# Fitting a minibinder to a VapC family toxin

A protein surface that mixes lysines and arginines with exposed hydrophobic side chains poses a double problem. A binder must cover the nonpolar groups without stripping water from charges that it cannot pair. The site here belonged to a VapC family toxin from a Bacteroidales type II toxin-antitoxin system, and the binder was a helical protein of 80 residues.

Target sequence: MGRKQHRPHNGTGKATVQIPRVLKRQNVNHIFVDTNVLIGAWSNKKDDRYCLQYLFSLNGKELYISSLSVAQLASVFQKKKTNDEIRDILKELAHRFSILDFTKDDIAVSLKETGADIEDNIQYVISKKKKCYTFVTNNIKDYRVFGDIQVLKPKNIRMIPR

Starting binder: NEEAERKMEEFRNYDPKANPKSPEELKEKMEGAAKLVKDDDEEQDDAYEVMQSVLFKAVDDGVITEEEGQEILDVVRKLL

All structures and binding effects were computed rather than measured, and may be mistaken. Each variant was built on the best design so far, called the working design, and compared with it. Mutations always refer to the binder. The starting design could not be placed reliably on the target, so its contacts were unknown.

## Methionine in place of Phe56

This mutation exchanged an aromatic ring in helix 3 for a flexible hydrophobic chain. The predicted effect was negative. No dependable binding position emerged to explain why.

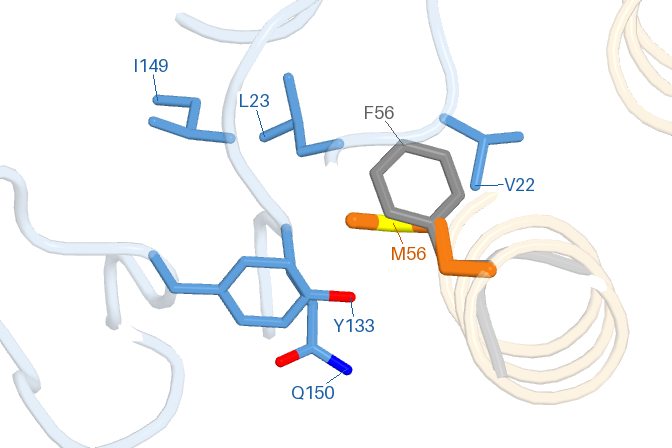
Methionine (orange) in place of Phe56 (gray), overlaid near target Leu23, Tyr133 and Ile149 (blue). Dashes in these pictures mark polar contacts in a single prediction; the discussion ignores those that don't recur across predictions.

## Histidine, proline and aspartate in place of Asp45, Asp46 and Glu49

Helix 3 lost two acidic side chains and had another shortened. The variant was a poorer predicted binder, still of uncertain placement. Proline may have disturbed the helix, but its effect was not isolated.

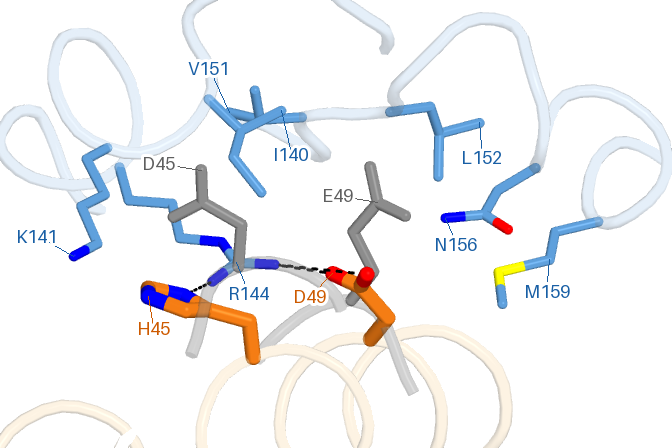
The Asp49 and His45 mutations with target Ile140, Lys141 and Arg144.

## Lysine in place of Leu80

The hydrophobic residue ending the binder's chain became positively charged. The predicted effect was negative, with no trustworthy contacts to account for it.

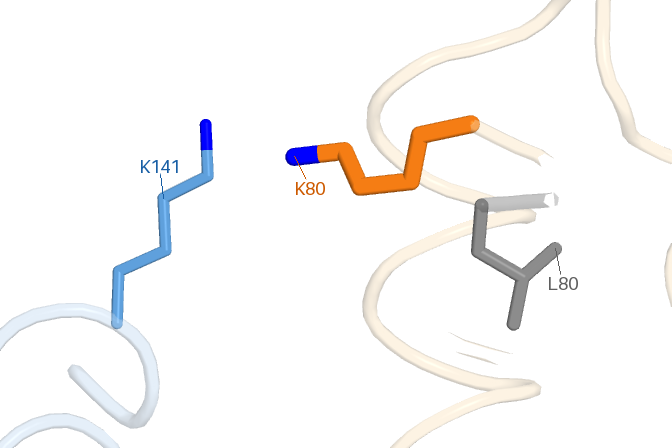
Lysine in place of Leu80, overlaid near target Lys141.

## Glutamate, lysine and threonine in place of Ala18, Glu66 and Glu71

A loop gained a negative charge, while helix 4 had one reversed and another removed. The result was a poorer predicted binder whose interface remained undefined.

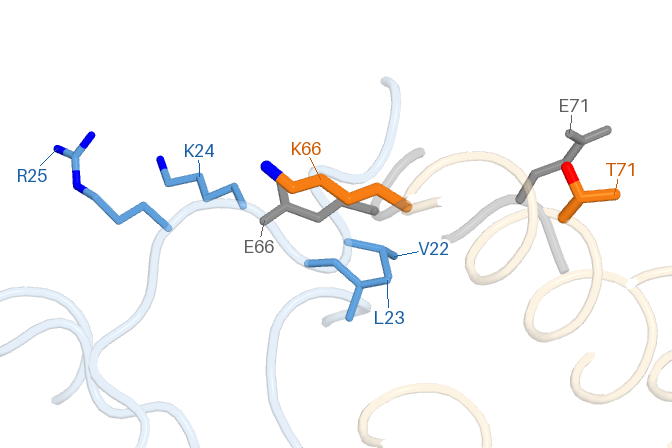
The Lys66 and Thr71 mutations with target Val22 through Arg25.

## Tyrosine in place of Leu80

The terminal leucine gave way to a larger, partly polar ring. This had a negative predicted effect, and the placement was too uncertain to suggest a cause.

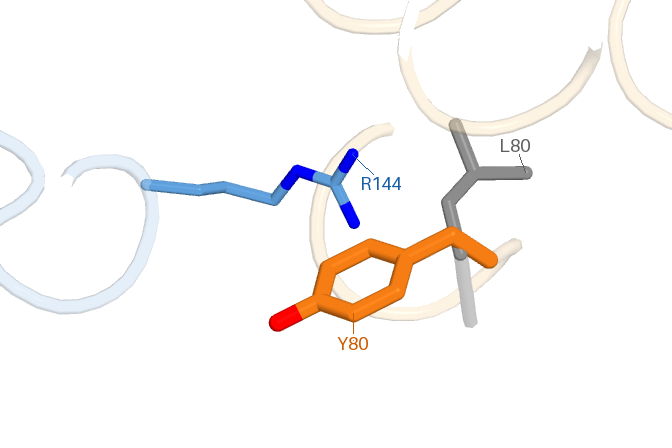
Tyrosine in place of Leu80, with target Arg144.

## Proline, tyrosine and isoleucine in place of Glu49, Phe56 and Leu73

Two mutations fell in helix 3 and the third in helix 4. Predicted binding was about unchanged, so the starting sequence remained the working design. With neither reliably docked, the tie said little about what an interface would tolerate.

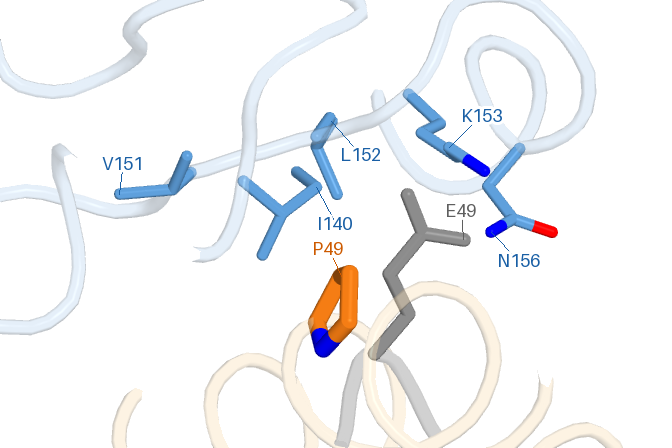
Proline in place of Glu49, with target Ile140, Lys153 and Asn156.

## Arginine, valine and leucine in place of Asp46, Tyr48 and Arg77

Helix 3 had a charge reversed and a ring removed, while helix 4 lost a positive charge. Their joint predicted effect was negative, and the complex stayed unresolved.

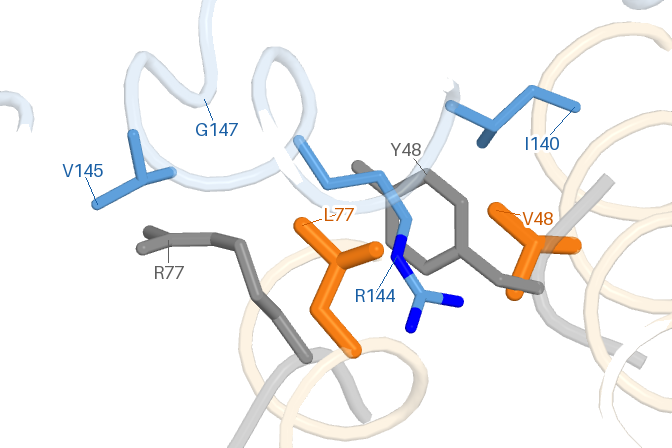
The Leu77 and Val48 mutations with target Ile140, Arg144 and Gly147.

## Glutamate, alanine and lysine in place of Asp46, Val59 and Arg77

These mutations in helices 3 and 4 altered side-chain size while preserving charge. The variant was a poorer predicted binder, with no credible interface to interpret.

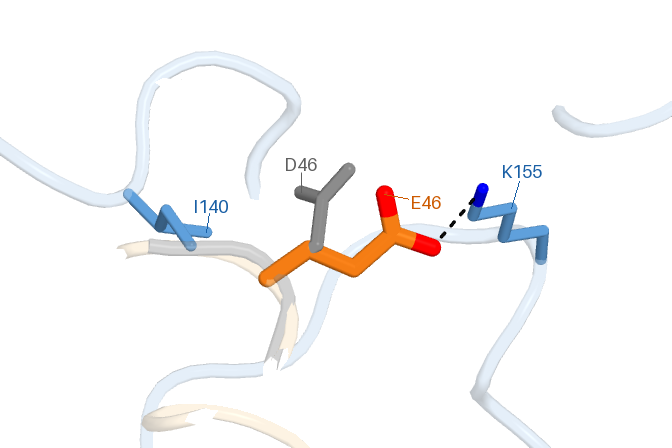
Glutamate in place of Asp46, overlaid near target Ile140 and Lys155.

## Arginine, leucine and valine in place of Asp45, Phe56 and Glu66

Helices 3 and 4 each lost an acidic group, and helix 3 also lost a ring. The predicted effect was negative, and the binder's position remained in doubt.

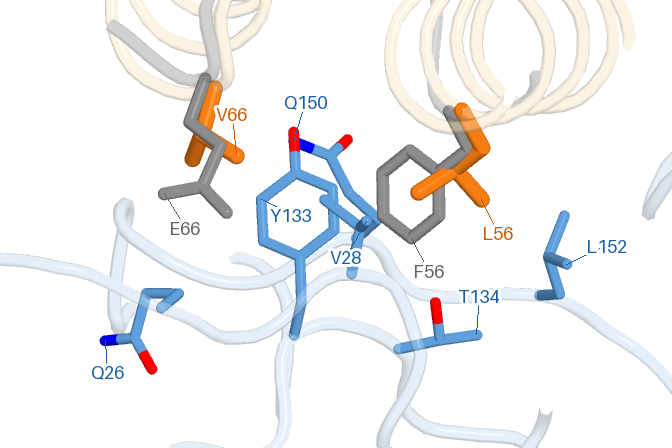
The Leu56 and Val66 mutations, overlaid near target Val28, Tyr133 and Gln150.

## Lysine in place of Arg77

This mutation in helix 4 kept the positive charge but exchanged a broad guanidinium group for a compact amine. The predicted effect was strongly positive, and the variant became the working design.

The binder now had a well-defined position, with helix 3 against the target strand running from Gln150 to Leu152. Lys77 itself only grazed target Arg144 and Gly147, too little to explain the gain. Perhaps lysine fitted more easily there, although it had not been enough when accompanied by Glu46 and Ala59.

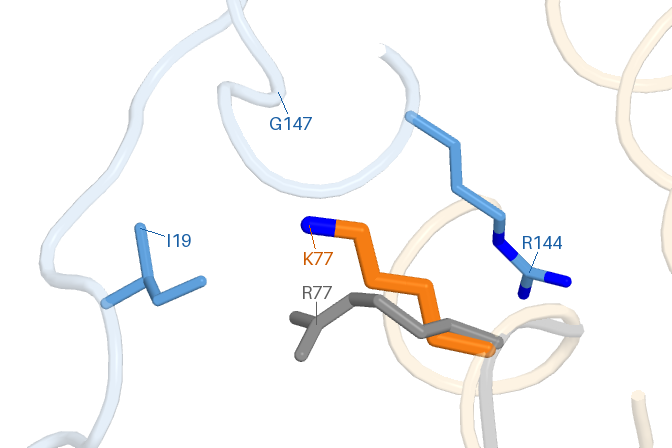
Lysine in place of Arg77, overlaid near target Ile19, Arg144 and Gly147.

## Arginine, aspartate and valine in place of Glu49, Val54 and Leu80

In helix 3, Glu49 had rested against target Ile140, Leu152, Lys153 and Asn156, hydrogen bonding to Asn156 and the Lys153 backbone. Val54 had brushed target Met159, and Leu80 target Arg144.

The variant was a far poorer predicted binder and lost its defined position. Arginine probably could not replace glutamate as a hydrogen-bond acceptor, though either accompanying mutation could also have done harm.

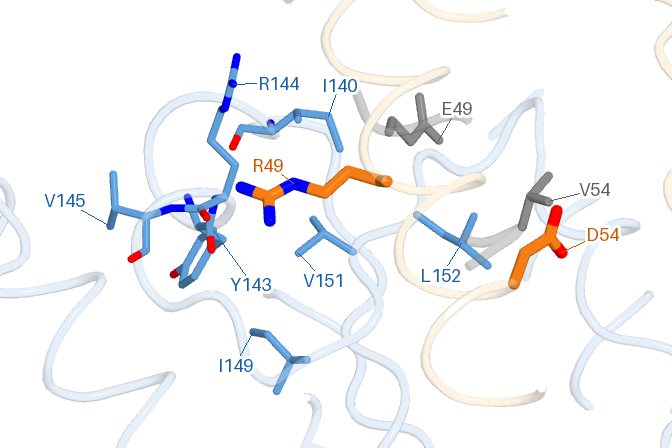
The Arg49 and Asp54 mutations, overlaid near target Ile140, Arg144 and Leu152.

## Alanine in place of Ser53

Ser53, in helix 3, had lain against target Gln150 and Met159. Removing its hydroxyl had a strongly negative predicted effect.

Alanine kept both neighbours, but the binder shifted. Its Asp46 gained a salt bridge to target Lys155, while Gln52 left target Gln150, Glu66 lost its salt bridge to target Arg25, and Gln70 lost its hydrogen bond to the backbone of target Leu23. The cost may have come from this wider rearrangement.

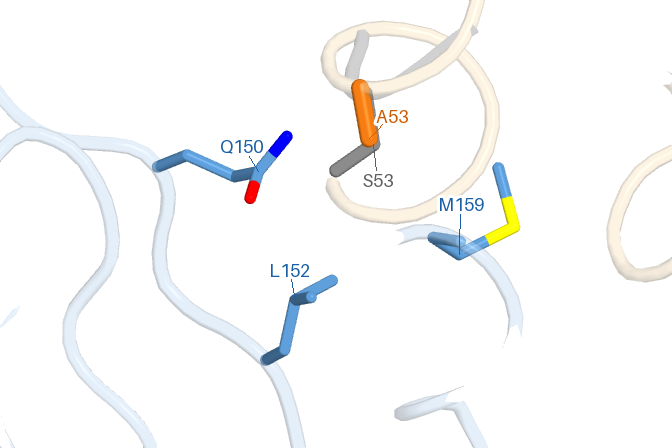
Alanine in place of Ser53, overlaid near target Gln150, Leu152 and Met159.

## Tyrosine, arginine and methionine in place of Arg12, Lys57 and Glu66

Arg12, in helix 1, had hydrogen bonded to target Asn156. Lys57, in helix 3, had lightly touched target Tyr133 and Pro161, and Glu66 had formed a salt bridge with target Arg25.

A much poorer predicted binder resulted, with no reliable placement. The loss of polar partners was a plausible cause, but no single mutation could be blamed.

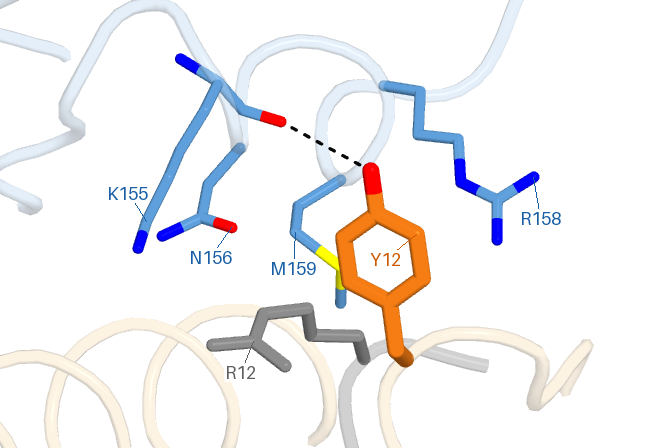
Tyrosine in place of Arg12, with target Lys155, Asn156 and Met159.

## Tryptophan, leucine and lysine in place of Tyr48, Ser53 and Leu80

Tyr48 had leaned on target Arg144, which Leu80 just reached, and Ser53 had met target Gln150 and Met159. The predicted effect was strongly negative, and the docking became uncertain. Bulkier residues on helix 3 may have crowded the interface, or the new lysine may have been repelled by the target's arginine.

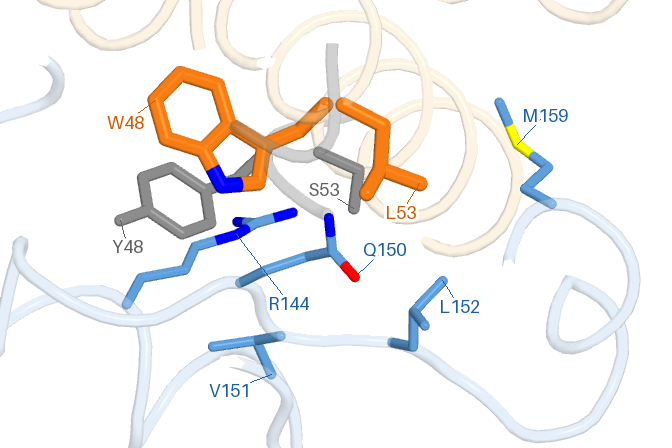
The Leu53 and Trp48 mutations with target Arg144, Gln150 and Met159.

## Leucine, alanine and serine in place of Lys21, Ser53 and Thr65

Lys21 and Thr65 sat in loops without lasting target contacts, whereas Ser53 adjoined target Gln150 and Met159. The variant was a better predicted binder, and all three mutations joined Lys77 in the working design.

Ala53 retained both neighbours, and its backbone hydrogen bonded to target Gln150. Binder Arg12, Gln52 and Glu66 gained packing against target Met159, Val151 and Lys24, respectively. The bonds to target Arg25 and Leu23 disappeared again, so their loss alone was unlikely to explain why Ala53 had fared badly by itself. One or both loop mutations apparently changed how the alanine was accommodated, though the contacts did not reveal how.

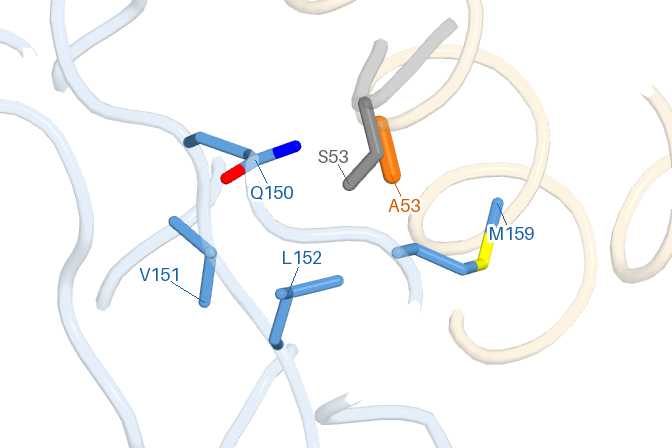
Alanine in place of Ser53, with target Gln150, Val151 and Met159.

## Alanine in place of Leu80

The terminal leucine had made only glancing contact with target Arg144. Shortening it had a strongly negative predicted effect and left the binder without a settled position. So faint a contact hardly explained this. Leucine may instead have supported the binder's own fold, consistent with the poorer predictions for variants carrying lysine, tyrosine or valine there.

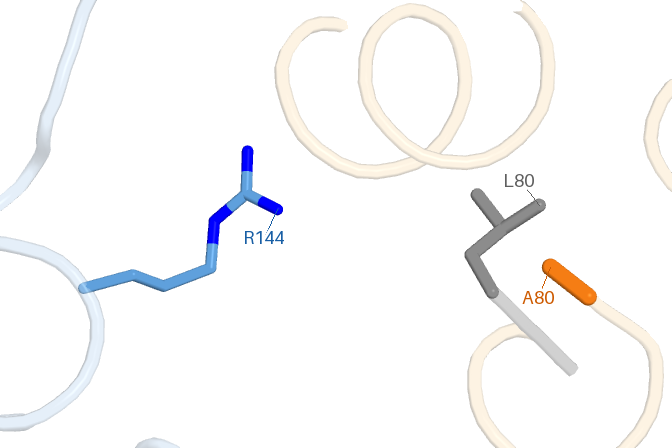
Alanine in place of Leu80, with target Arg144.

## What the predictions favor

The best design carried Leu21, Ala53, Ser65 and Lys77. It was a far better predicted binder than the start, with a confidently modelled interface.

Final binder: NEEAERKMEEFRNYDPKANPLSPEELKEKMEGAAKLVKDDDEEQDDAYEVMQAVLFKAVDDGVISEEEGQEILDVVKKLL

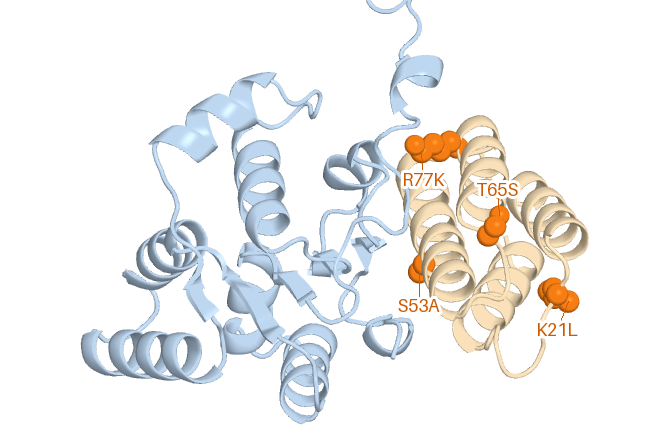
The final complex, with the target pale blue, the binder pale orange and the mutated side chains as orange spheres.

The predictions favored an interface carried by helix 3, with acidic side chains facing the target's basic ones. Binder Asp45 and Asp46 formed salt bridges with target Arg144 and Lys153, respectively, while Glu49 hydrogen bonded to target Asn156 and the Lys153 backbone. Binder Tyr48 packed against target Arg144, Gln52 bonded to the backbone of target Val151, and small Ala53 fitted against target Gln150 and Met159.

Farther along, the favored design used hydrophobic packing, with Phe56 among target Leu23, Tyr133 and Ile149, and Val59 against that same leucine. Binder Asp60 and Glu66 extended the contact onto target loops, and Arg12 hydrogen bonded to target Asn156 despite the nearby positive charge of target Lys155.

The predictions also favored lysine over arginine at binder position 77, and leucine at 80, although neither made much contact. They disfavored Ala53 without its accompanying loop mutations. On the weaker evidence of combined mutations, they argued against a positive charge at 49, extra bulk at 48 and 53, and giving up the charged side chains at 12 and 66.